The target is an HTH araC/xylS-type domain-containing protein.

Target sequence: MSGARPGGLGPWRLQIAQQALHPELPAGTAILAAARACGISRVHFSRMFKASMGMSPRRWHLQRRVLHAQRLLETTSASLTDIASQCGFCDQSHFTRVFRRVCHAPPGMWRKAASERLFPTHLEETA

Starting nanobody, numbered sequentially along its chain: QVQLVESGGGLAQAGGSLRLSCAASGRTSDIFAVAWFRQPPGKEREFVAAGPWIGDRAYYADSVKGRFTISRDNAKNTVYLQMNSLKPEDTAVYYCAAGTGLSWLREEFYAYWGQGTQVTVSS

Predicted structure:
């Protein structure tokens, strides 16, 4: 009886990896930290993580960063520049582009919709 | 390219519990958001619960808040809906849905849908 997926991380390493993929870190830093915490090479980590999670650590970490950004937009008045930095993006321009692609709305419109208890359904049409 | 299959539906008594499961297969790396919707008899399909594919964040319809809990097991590619304190008005076909972005409030954000599982709550 095998409890782990073939070729994947065991449950303990998977939990450690998810914790090490901190949404405040840049992707390269987070992935290196996670591989180190699991005691394996970065290449082996990426393959094993994908086998366990169905997606690469880079993609999983991106979702974490965008979710963190959504929370900051919804619960704070931090500037877009500050939010980009706090979510491991190299600058506001890159953050805005990624956020728009993933959330189907610019960060500013996301914040406005959240404060008005609305989530945008037509914001993609104006972008 | 993503297939969703619901299970766990059936007959329950008022006050009882059921746990629905939704197994995802195919290109599951494209999934960013997951949701449950339901269609009561003779009514339009309505939102029940949603959240990101990863993490514990969740949104609930007011009618189920405090009684229903959405959860996920990413390692098993499975989404769950724990339904407690069931009422006859919870009777519906329940649908699992998945989206390719982090916009989870409305049906139009979900590209993939299951076939549905019937839940019937008797008084």
């Amino acid at each position: 009886m095998s409890g782990a997926r073939p070729g994947g991380l065991g449950p303990w390493r998977l939990q450690i990896a998810q914790q090490a993929l901190h949404p405040e870190l840049p992707a390269g830093t987070a992935i290196l930290a996670a591989a180190r915490a699991c005691g394996i090479s970065r290449v082996h980590f990426s393959r094993m993580f994908k086998a366990s999670m169905g997606m690469s650590p880079r993609r999983w970490h991106l979702q974490r960063r965008v979710l963190h950004a959504q929370r900051l937009l919804e619960t704070t008045s931090a500037s877009l520049t500050d939010i980009a930095s706090q979510c491991g993006f190299c600058d506001q321009s890159h953050f805005t582009r990624v956020f728009r692609r993933v959330c189907h709305a610019p960060p500013g419109m996301w914040r406005k919709a959240a404060s008005e208890r609305l989530f945008p359904t037509h914001l993609e049409e104006t972008a | 390219q993503v297939q969703l299959v619901e299970s766990g539906g059936g007959l329950a008594q008022a006050g009882g519990s059921l746990r629905l499961s939704c197994a995802a297969s195919g290109r599951t790396s494209d999934i960013f958001a997951v949701a449950w919707f339901r269609q009561p008899p003779g009514k339009e399909r309505e939102f029940v619960a949603a959240g990101p594919w990863i993490g514990d964040r969740a949104y609930y319809a007011d009618s189920v808040k405090g009684r229903f809990t959405i959860s996920r097991d990413n390692a098993k590619n499975t989404v769950y809906l724990q339904m407690n304190s069931l009422k006859p008005e919870d009777t519906a076909v329940y649908y699992c849905a998945a989206g390719t972005g982090l916009s989870w409030l409305r049906e139009e954000f979900y590209a993939y849908w299951g076939q549905g599982t019937q839940v019937t709550v008797s008084s």

All structures and binding outcomes here are computed predictions rather than measurements.

## Candidate 1

Q: Binder Arg57 salt-bridges target Glu74, and binder Leu102 rests against target Val66, Leu67 and Val102. Are Arg57Ser and Leu102Asn likely to hurt the interaction?

A: Yes, predicted binding falls sharply, and no reliable complex emerges. Losing the charge pair, the hydrophobic packing or both may be responsible. The starting nanobody remains the working design.

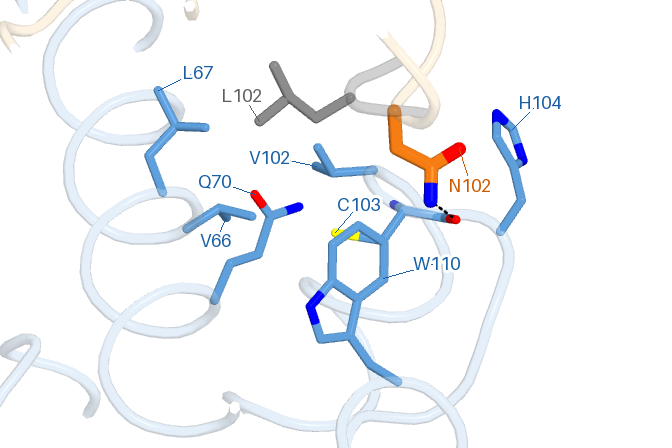
Leu102Asn near target Val66, Leu67 and Val102, with the old side chain gray, the new one orange and target residues blue. These views use one predicted model apiece and draw its polar contacts as dashes; a bond that most other predictions lack is treated as absent in the text.

## Candidate 2

Q: Binder Ile54 contacts target Trp60, Gln63, Arg64 and Leu67, while binder Gly101 grazes target Val102 and His104. With Ile54Met and Gly101Ala, does binding go down?

A: No, predicted binding holds about steady, and neither change is kept. Met54 packs only against target Trp60, while Ala101 settles against target His104, perhaps offsetting that loss.

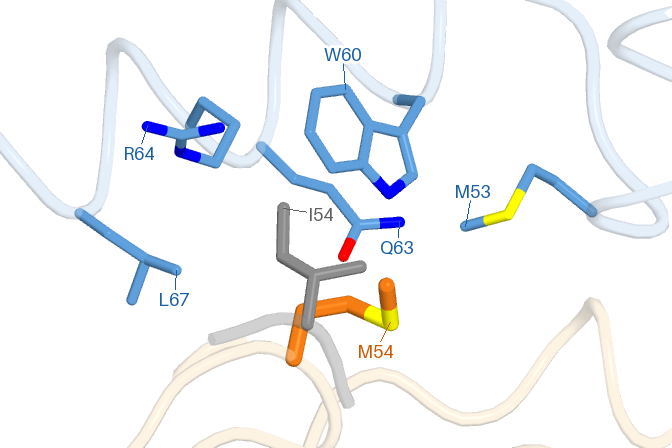
Ile54Met near target Trp60, Gln63 and Arg64.

## Candidate 3

Q: Binder Tyr59 brushes target Glu74, and binder Leu105 meets target Phe119. How does a candidate with Tyr59Ile and Leu105Ile compare with the working design?

A: It is predicted to bind far more weakly and is dropped. Its placement is uncertain, so contacts cannot explain why.

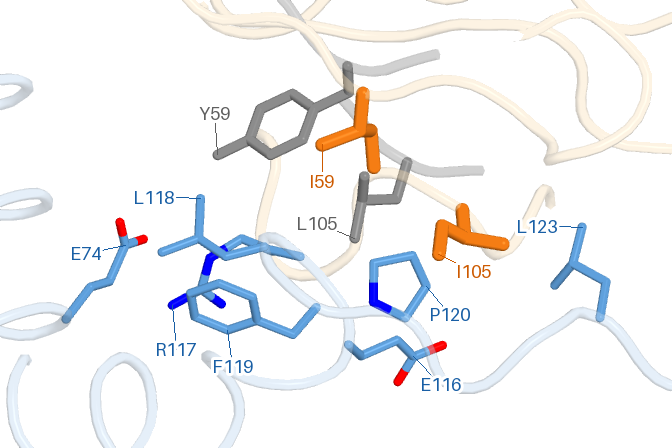
Tyr59Ile and Leu105Ile with target Glu74 and Phe119.

## Candidate 4

Q: Binder Ile54 lies against target Trp60, Gln63, Arg64 and Leu67, and binder Leu105 against target Phe119. Do Ile54Thr and Leu105Phe improve, impair or maintain binding?

A: They likely improve it, and both enter the working design. In a shifted pose, Thr54 touches target Met53 and Trp60 and hydrogen-bonds to target Gln63 and Arg64. Phe105 contacts target Phe119, and binder Trp104 gains a hydrogen bond to target Gln70. A hydroxyl may suit this partly polar helix, and a ring its aromatic partner, but their contributions cannot be separated.

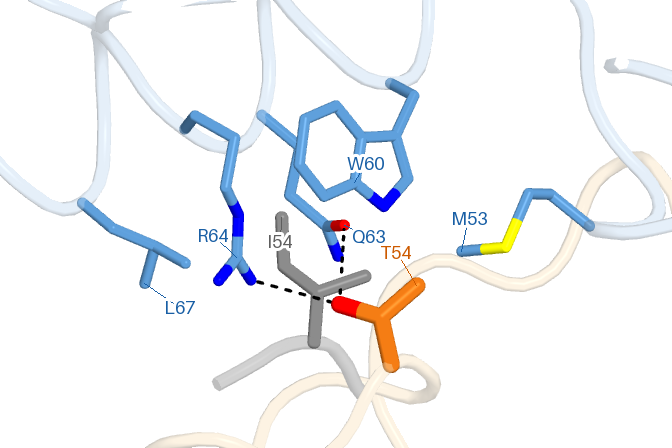
Ile54Thr near target Trp60, Gln63 and Arg64.

## Candidate 5

Q: Binder Ser103 hydrogen-bonds to the backbone of target Cys103 and, like binder Phe109, touches target His104. What is the net effect of Ser103Gly and Phe109Tyr?

A: A predicted loss, so neither is kept. Tyr109 still meets target His104, but Gly103 only skims the surface, and packing against target Met53 and Met55 is lost elsewhere. The missing serine hydrogen bond is a plausible cause.

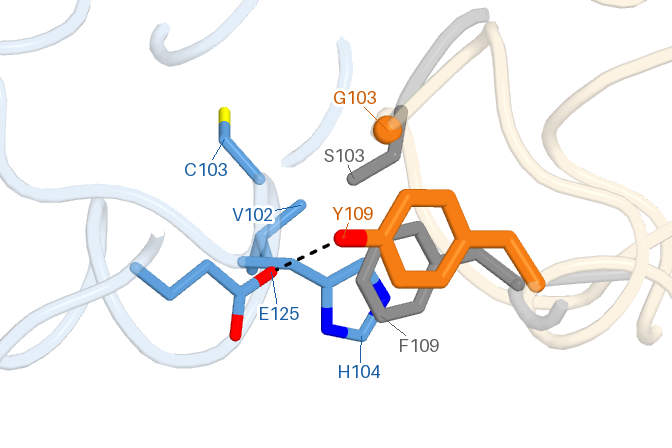
Ser103Gly and Phe109Tyr near target Cys103 and His104.

## Candidate 6

Q: Binder Arg57 contacts target Leu67 and salt-bridges target Glu74, while binder Arg106 has no lasting contact. Is Arg57Met with Arg106Lys worth pursuing?

A: Not for binding, which is predicted to stay about level, so the working design stands. The pose shifts, and Met57 touches target Leu67 and His122. The salt bridge appears dispensable, pointing toward Leu102Asn as the problem in candidate 1.

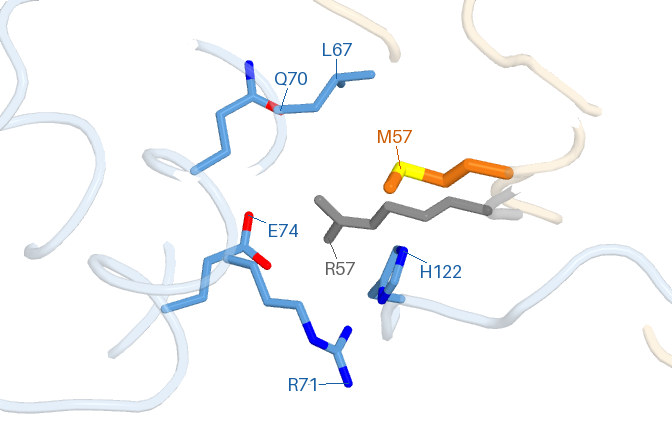
Arg57Met near target Leu67, Glu74 and His122.

## Candidate 7

Q: Binder Pro52 sits against target Leu67, and binder Trp53 grazes target Met53 and Gln63. Are Pro52Arg and Trp53Phe likely to hurt?

A: Yes, predicted binding suffers badly, and both are discarded. No dependable pose emerges. A long, charged arginine may fit poorly against leucine, though neither change is tested alone.

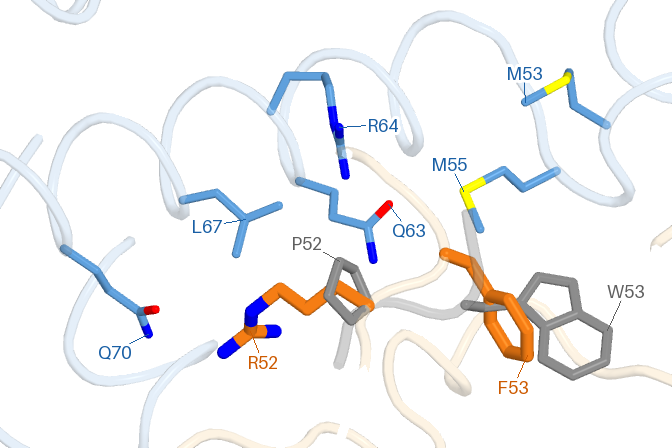
Pro52Arg and Trp53Phe, overlaid on the earlier pose, near target Gln63 and Leu67.

## Candidate 8

Q: Binder Thr100 has no steady partner, while binder Phe109 leans on target His104. If Thr100Asp and Phe109Arg are introduced, does binding go down?

A: Yes, it drops steeply in the prediction, and neither is kept. The binder cannot be placed reliably. Losing the ring or adding charges could disturb this loop, CDR3.

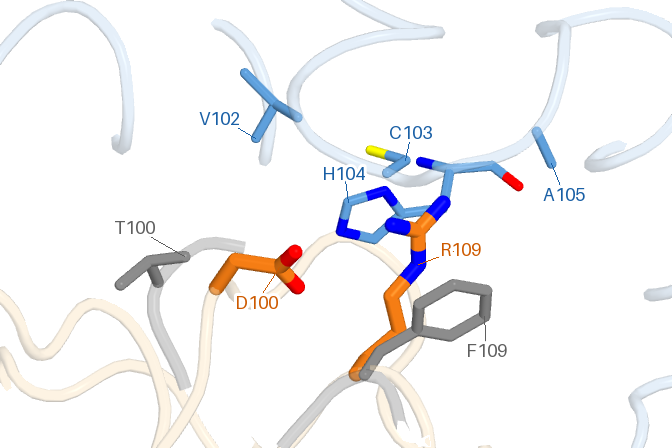
Thr100Asp and Phe109Arg, overlaid on the earlier pose, near target His104.

## Candidate 9

Q: Binder Phe105 and Phe109 touch target Phe119 and His104, respectively. How does binding compare after Phe105Trp and Phe109Leu?

A: It is predicted to be weaker, so the working design stays. Both contacts survive and Trp105 also reaches target Pro120, but the pose shifts and binder Thr54 leaves target Met53. Extra local contact apparently need not improve the overall fit.

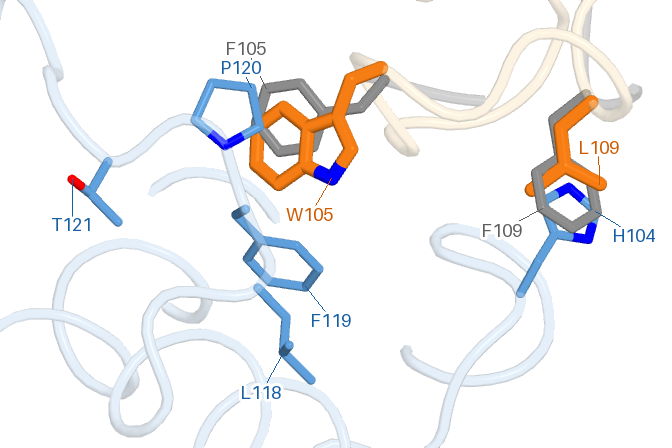
Phe105Trp and Phe109Leu with target His104, Phe119 and Pro120.

## Candidate 10

Q: Binder Asp56 salt-bridges target Arg64, and binder Leu102 nestles among target Gln63, Val66, Leu67 and Val102. Is Asp56Ser with Leu102Asp worth pursuing?

A: No, it is predicted to bind far worse, with no trustworthy pose. Burying a carboxylate in a largely hydrophobic patch is probably costly, and the lost salt bridge may contribute.

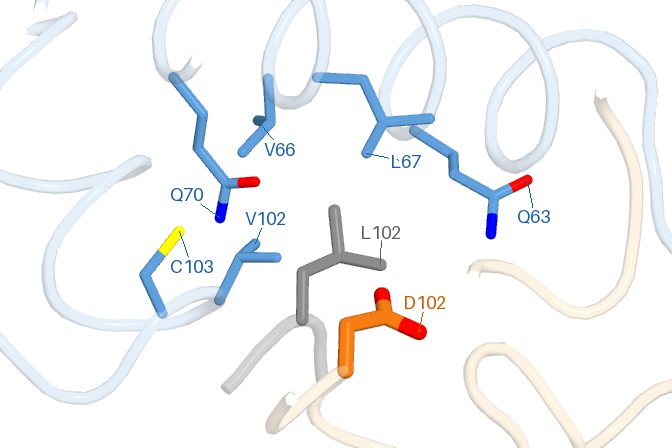
Leu102Asp, overlaid on the earlier pose, near target Val66, Leu67 and Val102.

## Candidate 11

Q: Binder Ile31 brushes target Met55. Binder Trp104 touches target Leu67 and Trp110 and hydrogen-bonds to target Gln70. Would Ile31Leu and Trp104Asn hurt the interaction?

A: Yes, the predicted loss is large, and both are dropped. The complex is uncertain, but asparagine probably cannot replace tryptophan's broad packing surface.

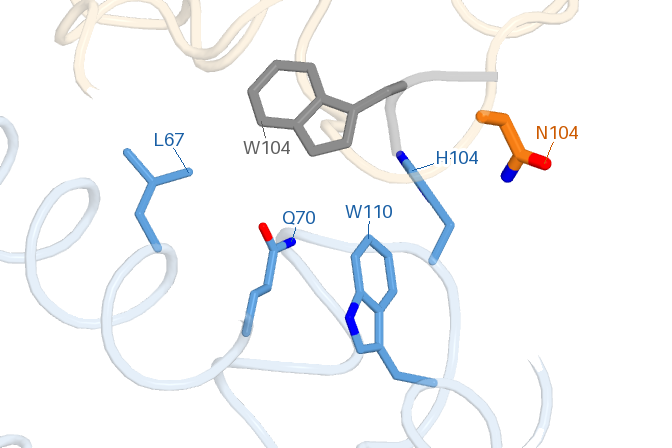
Trp104Asn near target Leu67, Gln70 and Trp110.

## Candidate 12

Q: Binder Phe32 lies against target Met55, Arg59 and Val102, and binder Trp104 against target Leu67 and Trp110. With Phe32Tyr and Trp104Asn, does binding fall?

A: Yes, computed binding plunges, no clear pose emerges, and neither is kept. Trp104Asn is shared with candidate 11, making it the likelier cause and leaving Phe32Tyr unresolved.

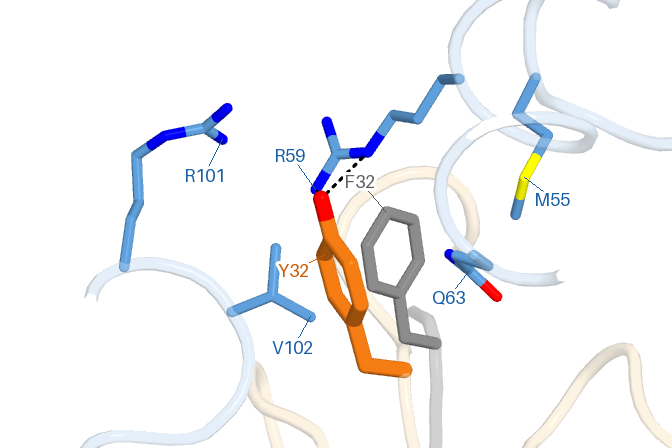
Phe32Tyr near target Met55, Arg59 and Val102.

## Candidate 13

Q: Binder Trp104 engages target Leu67, Gln70 and Trp110, while binder Phe105 meets target Phe119. How does Trp104Ser with Phe105Leu compare with the working design?

A: It is expected to bind much more weakly and is set aside. Again a small polar replacement for tryptophan accompanies an unreliable pose, suggesting that the large ring anchors the interface.

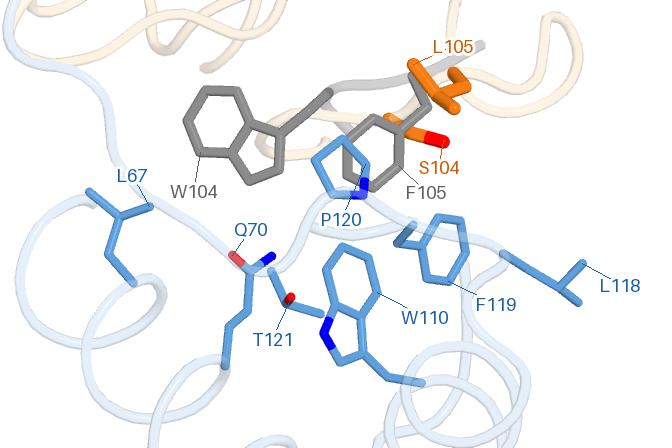
Trp104Ser and Phe105Leu with target Leu67, Trp110 and Phe119.

## Candidate 14

Q: Binder Asp30 salt-bridges target Arg59, and binder Phe105 rests on target Phe119. Do Asp30Tyr and Phe105Leu improve, impair or maintain binding?

A: They likely impair it, and neither is kept. Leu105 still touches target Phe119, but the pose shifts: Tyr30 meets target Gly54, and binder Phe32 also loses target Arg59. The broken salt bridge and the missing ring at binder position 105 may both matter.

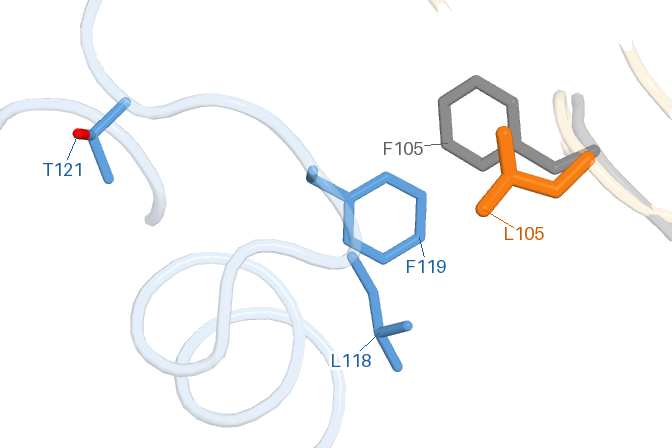
Phe105Leu near target Leu118 and Phe119.

## Candidate 15

Q: Binder Gly99 has no persistent contact, and binder Phe109 touches target His104. What is the net effect of Gly99Gln and Phe109Tyr?

A: A large predicted gain, and both join the working design. Gln99 merely grazes target His104, while Tyr109 packs against it. The pose shifts, adding a backbone hydrogen bond between binder Ala58 and target Glu124, and packing between binder Tyr59 and target Leu123. These distant contacts may explain the gain. Phe109Tyr also appears in the weaker candidate 5, so it does not guarantee improvement.

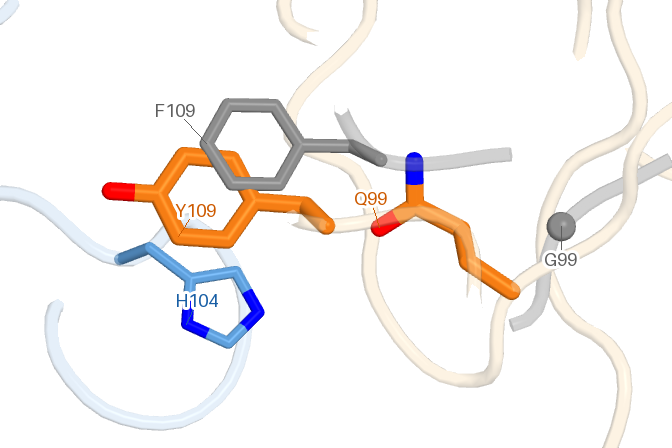
Gly99Gln and Phe109Tyr near target His104.

## Candidate 16

Q: Binder Ser29 skims target Gly54, Met55 and Arg59, and binder Phe32 contacts target Met55, Arg59, Gln63 and Val102. Is Ser29Gln with Phe32Leu worth pursuing?

A: No, modelled binding is worse. Gln29 makes a backbone hydrogen bond to target Arg59, but binder Asp30 loses its salt bridge there. Leu32 misses target Met55 and Val102, suggesting that leucine is too small for this site.

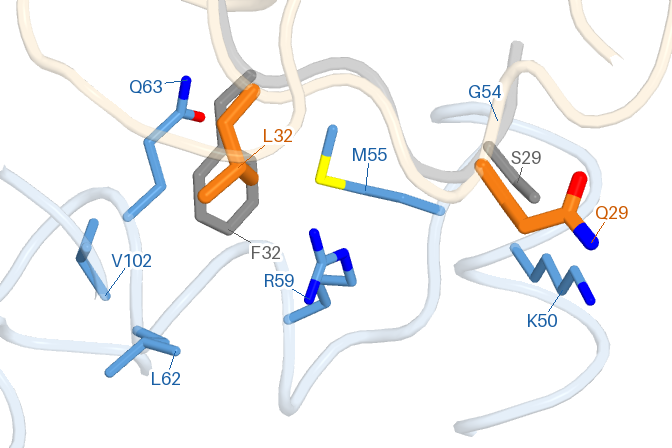
Ser29Gln and Phe32Leu near target Met55, Arg59 and Val102.

## The final design

Candidate 15 is the overall best. It carries Ile54Thr, Gly99Gln, Leu105Phe and Phe109Tyr and is predicted to bind far better than the start, with moderate confidence in the modelled interface.

Final sequence: QVQLVESGGGLAQAGGSLRLSCAASGRTSDIFAVAWFRQPPGKEREFVAAGPWTGDRAYYADSVKGRFTISRDNAKNTVYLQMNSLKPEDTAVYYCAAQTGLSWFREEYYAYWGQGTQVTVSS

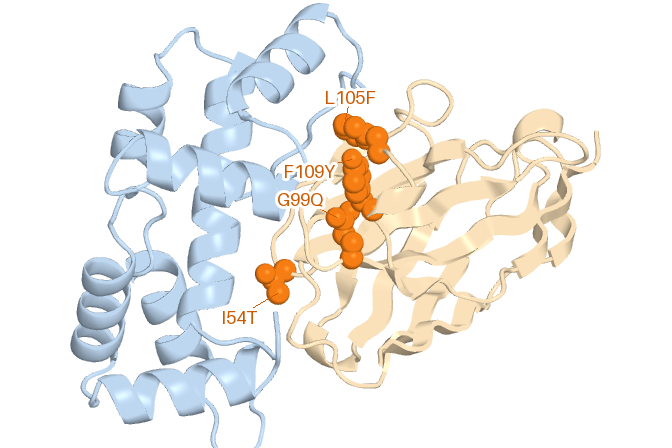
The final complex, with the target pale blue, the binder pale orange and changed side chains as orange spheres.

## What this target wants

The predictions favor a hydrophobic center, with binder Leu102 against target Val66, Leu67 and Val102, and binder Trp104 against target Leu67, Gln70 and Trp110. Around it they favor aromatic rings: binder Phe32 by target Met55 and Arg59, binder Phe105 on target Phe119, and binder Tyr109, together with Gln99, by target His104.

The favored polar contacts join binder Thr54 to target Gln63, binder Asp30 to target Arg59, and binder Ser103 to the backbone of target Cys103.

The predictions disfavor small polar or charged replacements at binder positions 102 and 104, and candidates with arginine at 52 or 109. Because all changes come in pairs, each single-position preference remains an inference.